# Mutating a minibinder against a nematode glucuronosyltransferase

The target was a glucuronosyltransferase from Meloidogyne enterolobii, or possibly one domain of it.

Target sequence: MIEHFSVDPNTKFFISHCGQNSLTEAIYAGVPLICIPNMVDQFLNASLVEHLGIGIYVSLVWRDNENKAHRNPNFEVEFINAVAEMFKEGNRYQQAITELRDKILSNYNNGFTAKNVFLQTIKSVVGV

Starting binder sequence: SAEALAILRGIAAALEEFFLEDPLAGHAGIAVQLDEEDGLPVAEVRALPPEEDDDVSEEERQRAFDRFVRLLARGIPPAYLRPSPRRRRRR

Predicted complex (target, then binder):
Amino acid sequence: MIEHFSVDPNTKFFISHCGQNSLTEAIYAGVPLICIPNMVDQFLNASLVEHLGIGIYVSLVWRDNENKAHRNPNFEVEFINAVAEMFKEGNRYQQAITELRDKILSNYNNGFTAKNVFLQTIKSVVGV
Amino acid sequence: SAEALAILRGIAAALEEFFLEDPLAGHAGIAVQLDEEDGLPVAEVRALPPEEDDDVSEEERQRAFDRFVRLLARGIPPAYLRPSPRRRRRR
């Protein structure tokens, strides 16, 4: 059974590690993200969220040249600042994710699976 | 306001502890929905659909969910932490 993320219409944004399914569900729900990545693919997805303008990347962990994890000592301040941006009226993140969702939905008519339409639309917005 | 900042600091502390120390945080499909009521943040813990290749059992997901809710409850007053539907329907 395929389940889409069910969202309260009053939801302002989600905070997530931004795994692939989390990113997909937030985009289909039209809800912007604060991403706190912890694992390799999550770092990439968080950077994509930032590049697309559909959310804010807040670093908790970074890895040095020896691949050791280090805590970001500024996480609390950066998180609080990100929340403040998300609560501003007319914030651009909500507009951007709504536009991205609409583009993905408009491309659904290609006869591709929903996942293929999603990926192709993302690639076109990023400008590969 | 000072009250909003205190709530956000409590949320940040819970996020930091959960995402750094819980081995399931990267896998469990747990997200925090933030809303605003009367100028104050209100948190709800949400369970996202599991990743298709996720090795995490429903029991492990439930424990991670309950742990994160407890971490939030330590950091913010109960009025600002809403319960959300759990995945108990998937027993």
């Amino acid at each position: 059974m395929i389940e889409h993320f069910s969202v309260d219409p009053n939801t302002k944004f989600f905070i997530s590690h931004c795994g692939q399914n989390s990113l997909t569900e937030a985009i289909y729900a039209g809800v912007p993200l604060i991403c706190i990545p912890n694992m390799v693919d999550q770092f990439l997805n968080a950077s994509l969220v930032e590049h697309l303008g559909i959310g804010i990347y807040v670093s908790l962990v970074w890895r040095d040249n020896e691949n050791k994890a280090h805590r970001n000592p500024n996480f609390e301040v950066e998180f609080i600042n990100a929340v403040a941006e998300m609560f501003k009226e007319g914030n651009r993140y909500q507009q951007a994710i709504t536009e991205l969702r609409d583009k993905i939905l408009s491309n659904y008519n290609n006869g591709f699976t929903a996942k293929n339409v999603f990926l192709q639309t993302i690639k076109s917005v990023v400008g590969v | 306001s000072a009250e909003a900042l205190a709530i956000l600091r409590g949320i940040a502390a819970a996020l930091e502890e959960f995402f750094l120390e819980d081995p399931l945080a990267g896998h469990a499909g747990i997200a925090v929905q933030l809303d605003e009521e009367d100028g104050l943040p209100v948190a709800e813990v949400r369970a996202l659909p599991p990743e298709e290749d996720d090795d995490v059992s429903e029991e492990e997901r439930q424990r991670a969910f309950d742990r994160f809710v407890r971490l939030l409850a330590r950091g913010i007053p109960p009025a600002y932490l809403r319960p959300s539907p759990r995945r108990r329907r998937r027993r």

Every structure was computed, and each mutation's effect on binding was predicted rather than measured.

## 1. I30V

The binder mutation I30V left predicted binding about where it started. Ile30, in the binder's first strand, had no steady contact with the target, and the smaller valine only grazed target Ser16. Elsewhere, binder Glu51 picked up a contact with target Gly19. Both isoleucine and valine suit a strand, so the swap probably disturbed little. The starting sequence remained the working design.

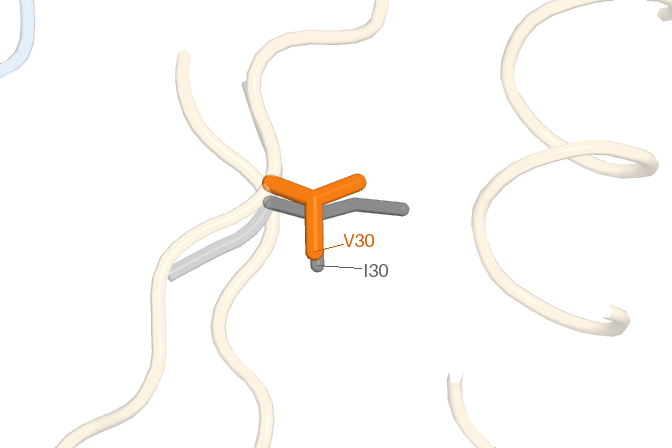
I30V, with the old side chain gray and the new one orange; target residues are blue in close-ups, but none was near enough to draw here. Each close-up shows one of several predicted models, with close polar atoms joined by dashes; some don't hold up in repeat predictions, and the text doesn't count them.

## 2. A12F/E16F

A12F/E16F was predicted to impair binding severely. In the binder's first helix, Ala12 had rested against target Glu76 and Phe79, while Glu16 had touched target Leu60 and Phe75 and formed a salt bridge with Arg71.

The model could not place the variant reliably, leaving no new contacts to inspect. A ring at position 12 may have crowded the helix, and a ring at 16 could not pair with a positive charge, but the two effects could not be separated. Neither mutation was kept.

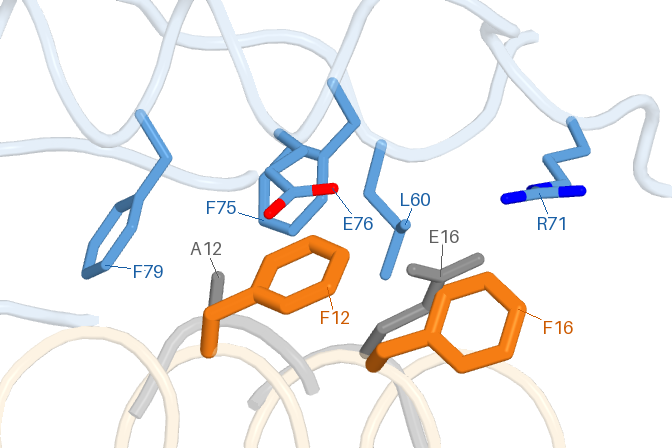
A12F/E16F, with target Leu60, Arg71, Glu76, Phe75 and Phe79.

## 3. E51R

With E51R, the design was about as likely to bind, by the model. Glu51, in a binder loop, had lain against target Asn21 and hydrogen-bonded to its backbone. Arginine kept the contact but lost the bond, suggesting that neither this bond nor the negative charge was essential. Glutamate stayed in the working design.

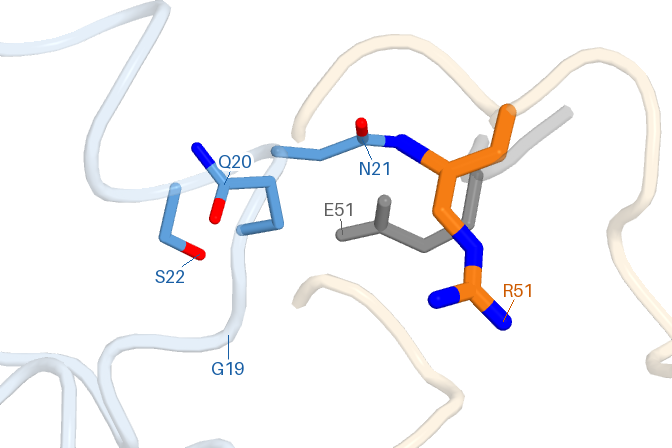
E51R beside target Gly19, Gln20, Asn21 and Ser22.

## 4. I11L/E16Y

I11L/E16Y made binding less likely in the model and was dropped. In the binder's first helix, leucine at position 11 met target Phe79 just as isoleucine had. Tyrosine at 16 still touched target Leu60 and Phe75, but lost contact with Arg71, including the salt bridge.

The missing charge pair was a plausible cause, and would fit variant 2 as well. Position 16 changed alongside another residue both times, however, so it could not take the blame with certainty.

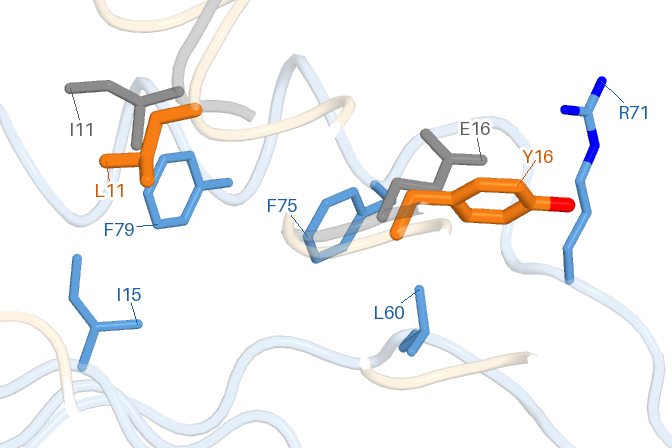
I11L/E16Y, with target Ile15, Leu60, Arg71, Phe75 and Phe79.

## 5. A4R/P85E

A4R/P85E was predicted to improve binding, and both mutations entered the working design. Ala4, early in the binder's first helix, had made no steady target contact, and the longer arginine just reached target Phe87. Binder position 85, in a loop, had no lasting contact as either proline or glutamate. So faint a change at the interface did not explain the gain, and neither mutation could be credited alone.

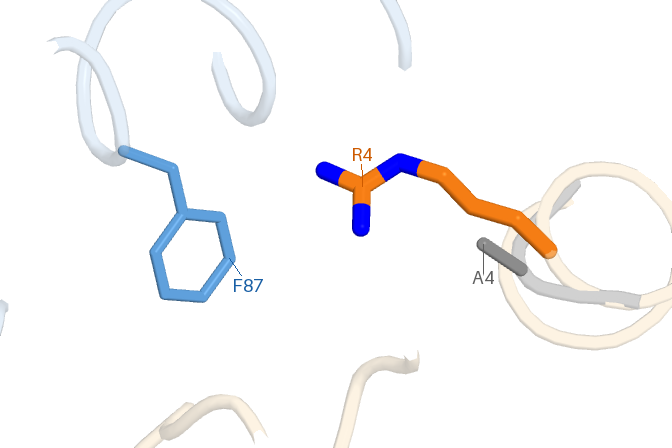
A4R near target Phe87.

## 6. E51G

E51G had no appreciable effect on predicted binding and was not retained. Removing the binder's glutamate side chain removed its hydrogen bond to the backbone of target Asn21, leaving only a glancing contact. As with arginine, the loss appeared cheap, perhaps because water can satisfy such polar groups about as well as a protein partner can.

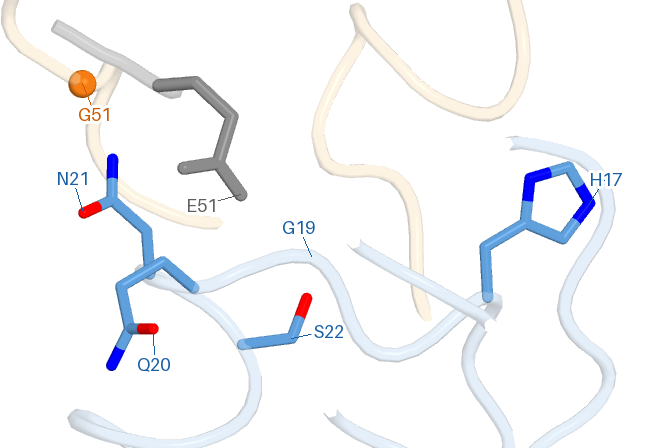
E51G, with target His17, Gly19, Gln20, Asn21 and Ser22.

## 7. L15M/A47V

The L15M/A47V variant was less likely to bind, by the model. Leu15, in the binder's first helix, had nestled among target Ile15, Ile36, Phe75 and Phe79, whereas methionine reached only Ile15 and Phe75. In the binder's second strand, Ala47 had brushed target Phe5, and valine brushed both His4 and Phe5.

Binder Arg9 also lost its salt bridge to target Glu76, and binder Leu48 left target Phe5, although binder Glu51 gained contact with target Gln20. Branched leucine may have filled the hydrophobic patch better than flexible methionine, but valine could have contributed too. The pair was discarded.

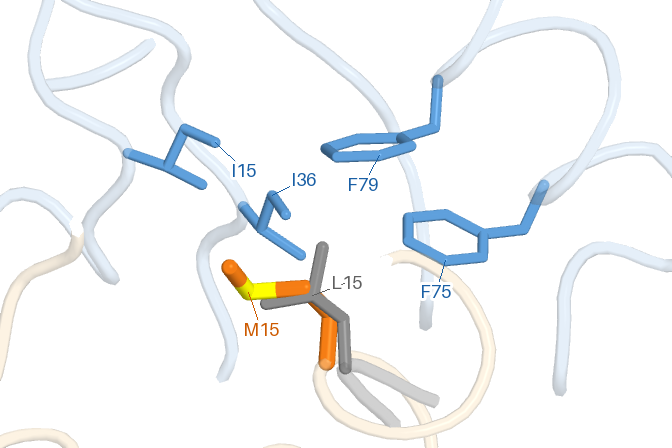
L15M among target Ile15, Ile36, Phe75 and Phe79.

## 8. R46S

After R46S, predicted binding was essentially unchanged. Arg46, in the binder's second strand, had donated a hydrogen bond to the backbone of target Ser6. The much shorter serine made no steady contact, so that bond apparently contributed little. The working design kept arginine.

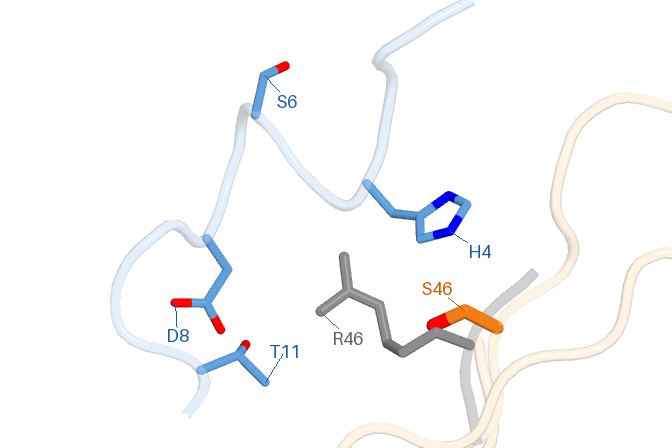
R46S, with target His4, Ser6, Asp8 and Thr11.

## 9. F19S

F19S was predicted to impair binding and was set aside. In the working design, Phe19 of the first helix had leaned on target Ile36 and Leu60. Serine found no steady partner, and the binder settled on the target in a different pose. Because this mutation came alone, it pointed directly at position 19, where a large nonpolar side chain probably helped seat the helix in a way a small polar one could not.

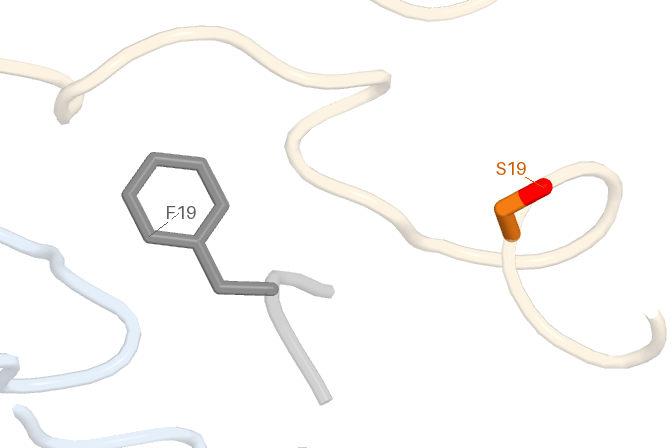
F19S, with the old binder laid onto the new pose and no target residue near enough to draw.

## 10. E51S

E51S neither improved nor impaired predicted binding to any clear degree. The binder's new serine only skimmed target Asn21 and did not reproduce glutamate's hydrogen bond. With arginine, glycine and serine all tolerated, this loop position seemed indifferent to both size and charge. The working design stood.

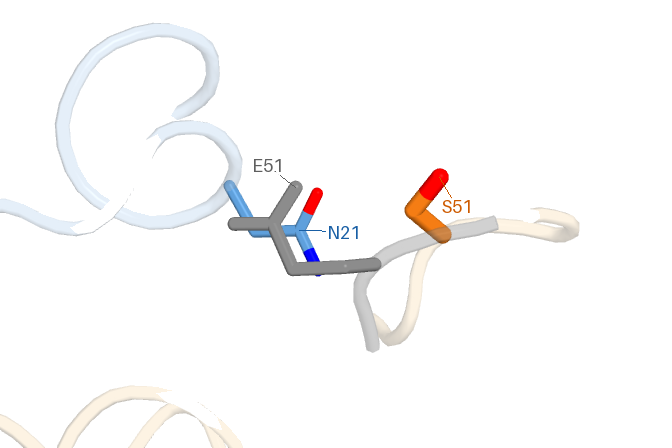
E51S near target Asn21, with the old binder laid onto the new pose.

## 11. R9L/I30Q

R9L/I30Q came out level with the working design in predicted binding and was not adopted. In the binder's first helix, leucine gave up Arg9's salt bridge with target Glu76 and lay against target Ile80 instead. Binder Gln30 only grazed target Ser16, like the isoleucine it replaced.

Binder Leu5, Ala12 and Glu16 lost contact with target Ile80, Glu76 and Phe75, respectively, and binder Glu16 came near the like-charged target Glu76. The new hydrophobic contact may have offset these changes, or they may have mattered little.

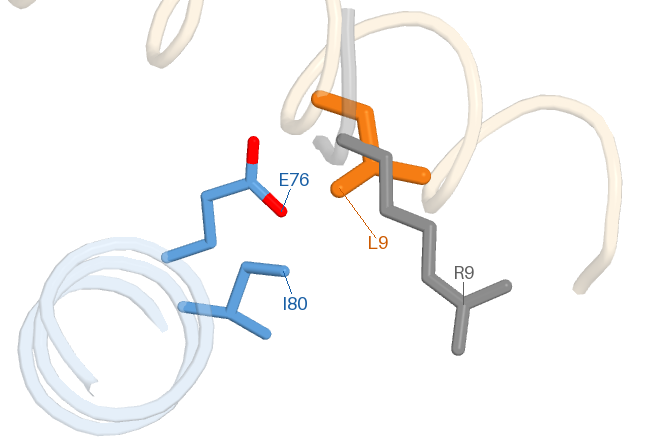
R9L, with target Glu76 and Ile80.

## 12. I30E

For I30E, the model saw no real change in binding. Glutamate still made only marginal contact with target Ser16, while binder Leu48 gained a contact with target Glu25. Position 30 had now accepted nonpolar, polar and charged side chains, probably because it hardly engaged the target. Isoleucine was retained.

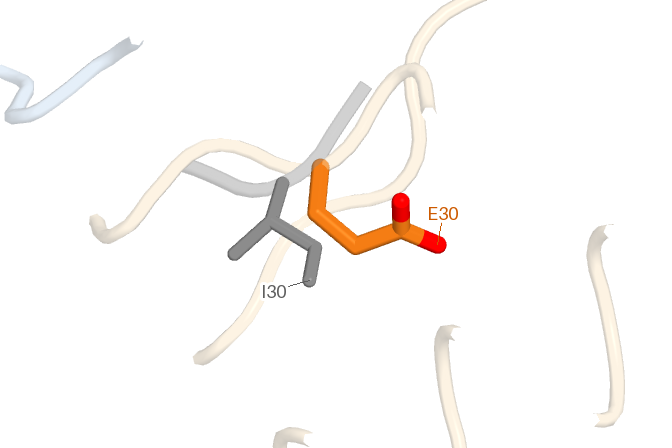
I30E, with no target residue close enough to show.

## 13. L15M/Q33N

L15M/Q33N was predicted to impair binding and was not carried forward. This time binder Met15 kept target Ile15, Ile36 and Phe75, but again missed Phe79. In the binder's first strand, shortening Gln33 to asparagine removed a hydrogen bond to target Thr11, though the new side chain touched both Thr11 and Phe14. Binder Arg46 lost its bond to target Ser6, which variant 8 had suggested was dispensable.

Both methionine variants had lost the contact between position 15 and target Phe79, making it a reasonable suspect. Neither isolated L15M, and the lost bond to target Thr11 could also have mattered.

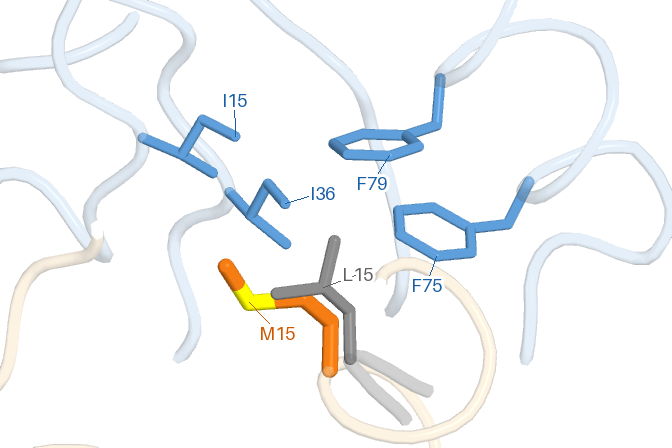
L15M, with target Ile15, Ile36, Phe75 and Phe79.

## 14. A31Q

A31Q made the design more likely to bind, by the model, and joined A4R/P85E in the working design. Ala31, in the binder's first strand, had scarcely reached target Phe14 and Ile15. The longer glutamine settled against Phe14, whose aromatic ring can accommodate both methylene groups and a flat amide.

Binder Arg46 traded its bond to target Ser6 for a salt bridge with target Glu25. Binder Asp35 met target Thr11, binder Glu51 hydrogen-bonded to the backbone of target Gln20, and binder Leu48 left target Phe5. The gain belonged to A31Q, though it may have come from these rearrangements as well as from covering the ring.

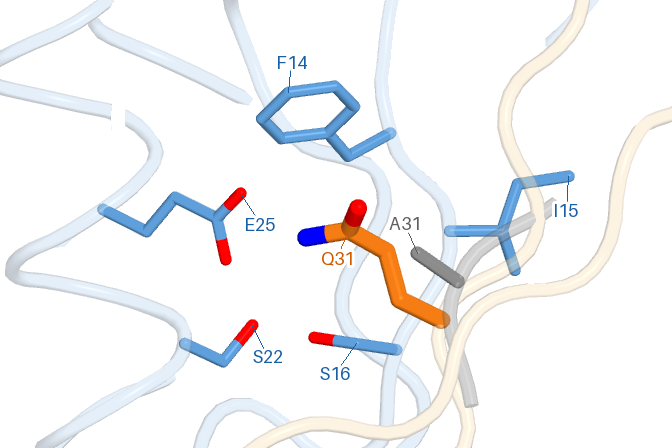
A31Q, with target Phe14, Ile15, Ser16, Ser22 and Glu25.

## 15. R9K/A12S

With R9K/A12S, predicted binding held steady, and the working design stayed as it was. Binder Lys9 remained against target Glu76 without arginine's salt bridge, and binder Ser12 touched target Phe79 as alanine had. The bridge again looked optional. Tolerance of serine fitted the idea, raised by variant 2, that position 12 suited a small side chain.

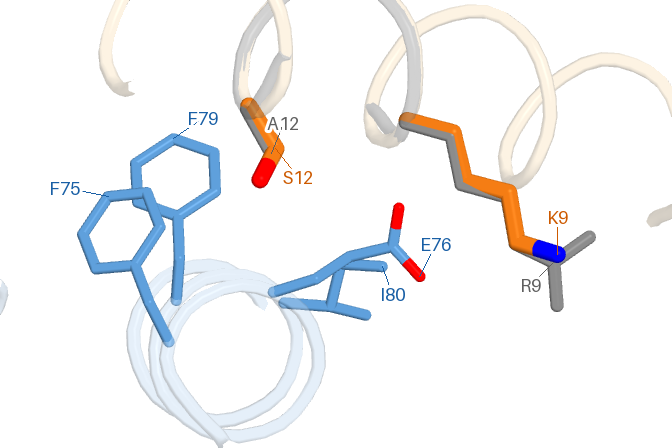
R9K/A12S, with target Phe75, Glu76, Phe79 and Ile80.

## 16. R4W/R9I

R4W/R9I made little difference to predicted binding and was not kept. Where binder Arg4 had brushed target Phe87, tryptophan lay against target Val83 and Ala84. Binder Ile9 touched target Glu76 but could form no salt bridge.

Binder Asp35 gained a hydrogen bond to target Thr11 and binder Glu36 a salt bridge to target Lys12, while binder Leu15 lost target Phe75. The added contacts brought no net benefit, and arginine did not appear uniquely suited to position 4.

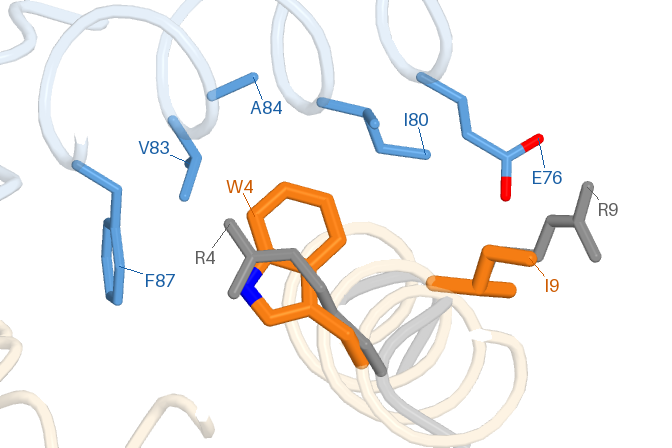
R4W/R9I, with target Glu76, Ile80, Val83, Ala84 and Phe87.

## 17. F19M/E36M

The F19M/E36M variant was, by the model, about as likely to bind as the working design, which it did not replace. Binder Met19 preserved phenylalanine's contacts with target His17 and Ile36 and its backbone hydrogen bond to target Asn38, and also reached target Leu60. In the binder's first strand, Met36 touched target Phe87 as glutamate had.

Binder Gln31 gained target Ser16, while binder Leu15 lost target Ile36 and Phe75, and binder Asp35 lost target Asn10. Set beside F19S, this suggested that position 19 needed nonpolar bulk more than an aromatic ring.

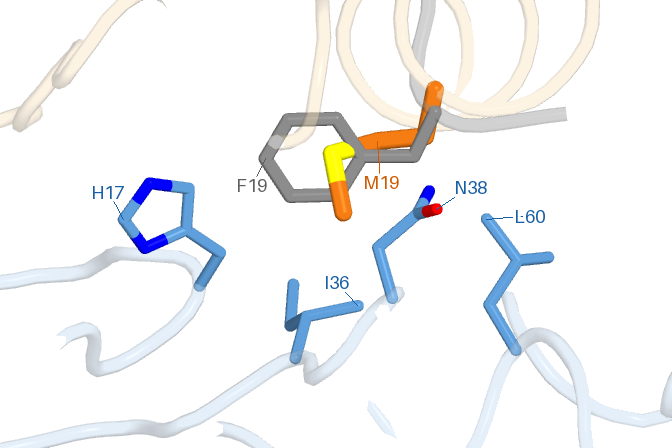
F19M, with target His17, Ile36, Asn38 and Leu60.

## 18. G26V

G26V was predicted to impair binding, so glycine stayed. The backbone of this binder loop residue hydrogen-bonded to target His17 and Gln42 both before and after, and valine added contacts with target Asn38 and Met39. Farther away, binder Leu15 lost target Ile36 and Phe75, and binder Glu51 no longer rested on target Gln20.

The same Leu15 losses had been tolerated in variant 17, so the contacts gave no clear explanation. Glycine permits backbone angles that valine resists, and the mutation may have strained or crowded the loop.

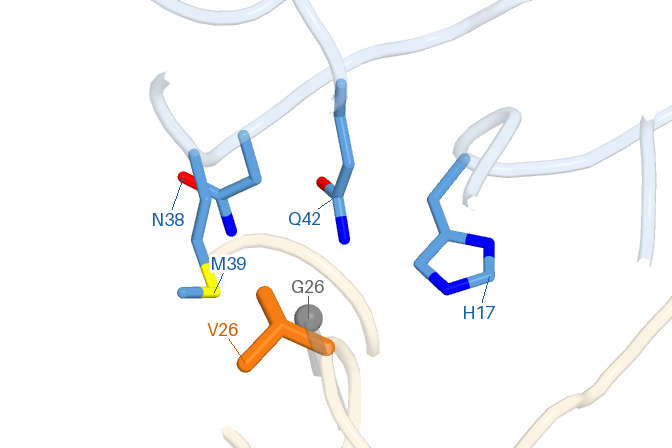
G26V, with target His17, Asn38, Met39 and Gln42.

## 19. P50S

P50S left predicted binding much the same and was not adopted. This binder loop position hydrogen-bonded to target Asn21 through its backbone, which serine could do as well as proline. Binder Asp35 gained a bond to the backbone of target Thr11 and binder Arg46 met target Phe5, while binder Gln33 and Glu51 eased away from target Thr11 and Gln20, respectively. Proline's rigid ring seemed unnecessary here.

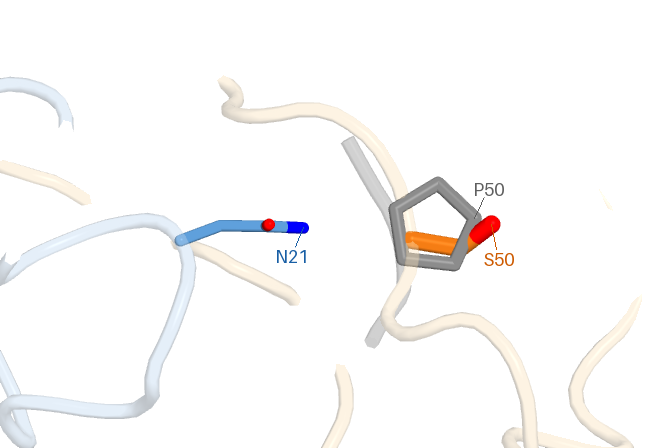
P50S beside target Asn21.

## The final design and what the target favored

The best design overall was variant 14, which carried A4R/A31Q/P85E and was predicted to bind better than the start, with a confidently modelled interface.

Final binder sequence: SAERLAILRGIAAALEEFFLEDPLAGHAGIQVQLDEEDGLPVAEVRALPPEEDDDVSEEERQRAFDRFVRLLARGIPPAYLRPSERRRRRR

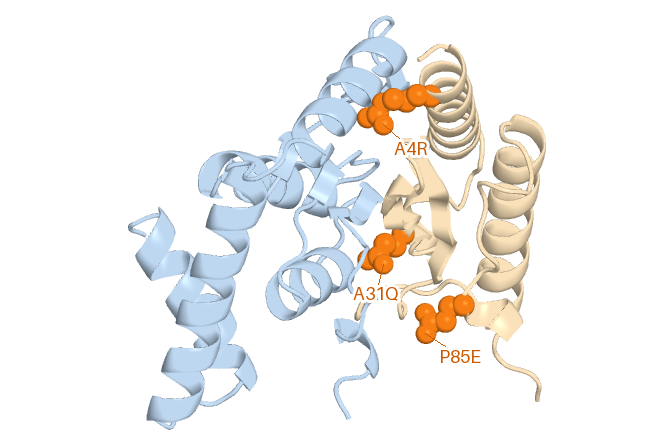
The whole final complex, with the target pale blue, the binder pale orange and the side chains that differ from the start as orange spheres.

The modelled interface rested on the binder's first helix and first strand. Binder Leu5, Leu8, Ile11 and Leu15 covered a hydrophobic surface that included target Phe79, Ile80 and Val83. Binder Val32 and Leu34, never mutated, paired their backbones with the target strand from Lys12 to Ile15.

On the binder's helix, the predictions favored a large nonpolar residue at 19, either phenylalanine or methionine. Less certainly, because the evidence came from paired mutations, they favored leucine at 15, a small residue at 12, and glutamate at 16 opposite target Arg71. Elsewhere they preferred glutamine to alanine at 31, against target Phe14, and glycine to valine at 26. A4R/P85E helped as a pair, for no evident reason.

Binder positions 9, 30, 36, 46, 50 and 51 accepted the replacements tried without benefit. The changes to avoid, by the predictions, were serine at 19, valine at 26 and, more tentatively, methionine at 15 or aromatic rings at 12 and 16.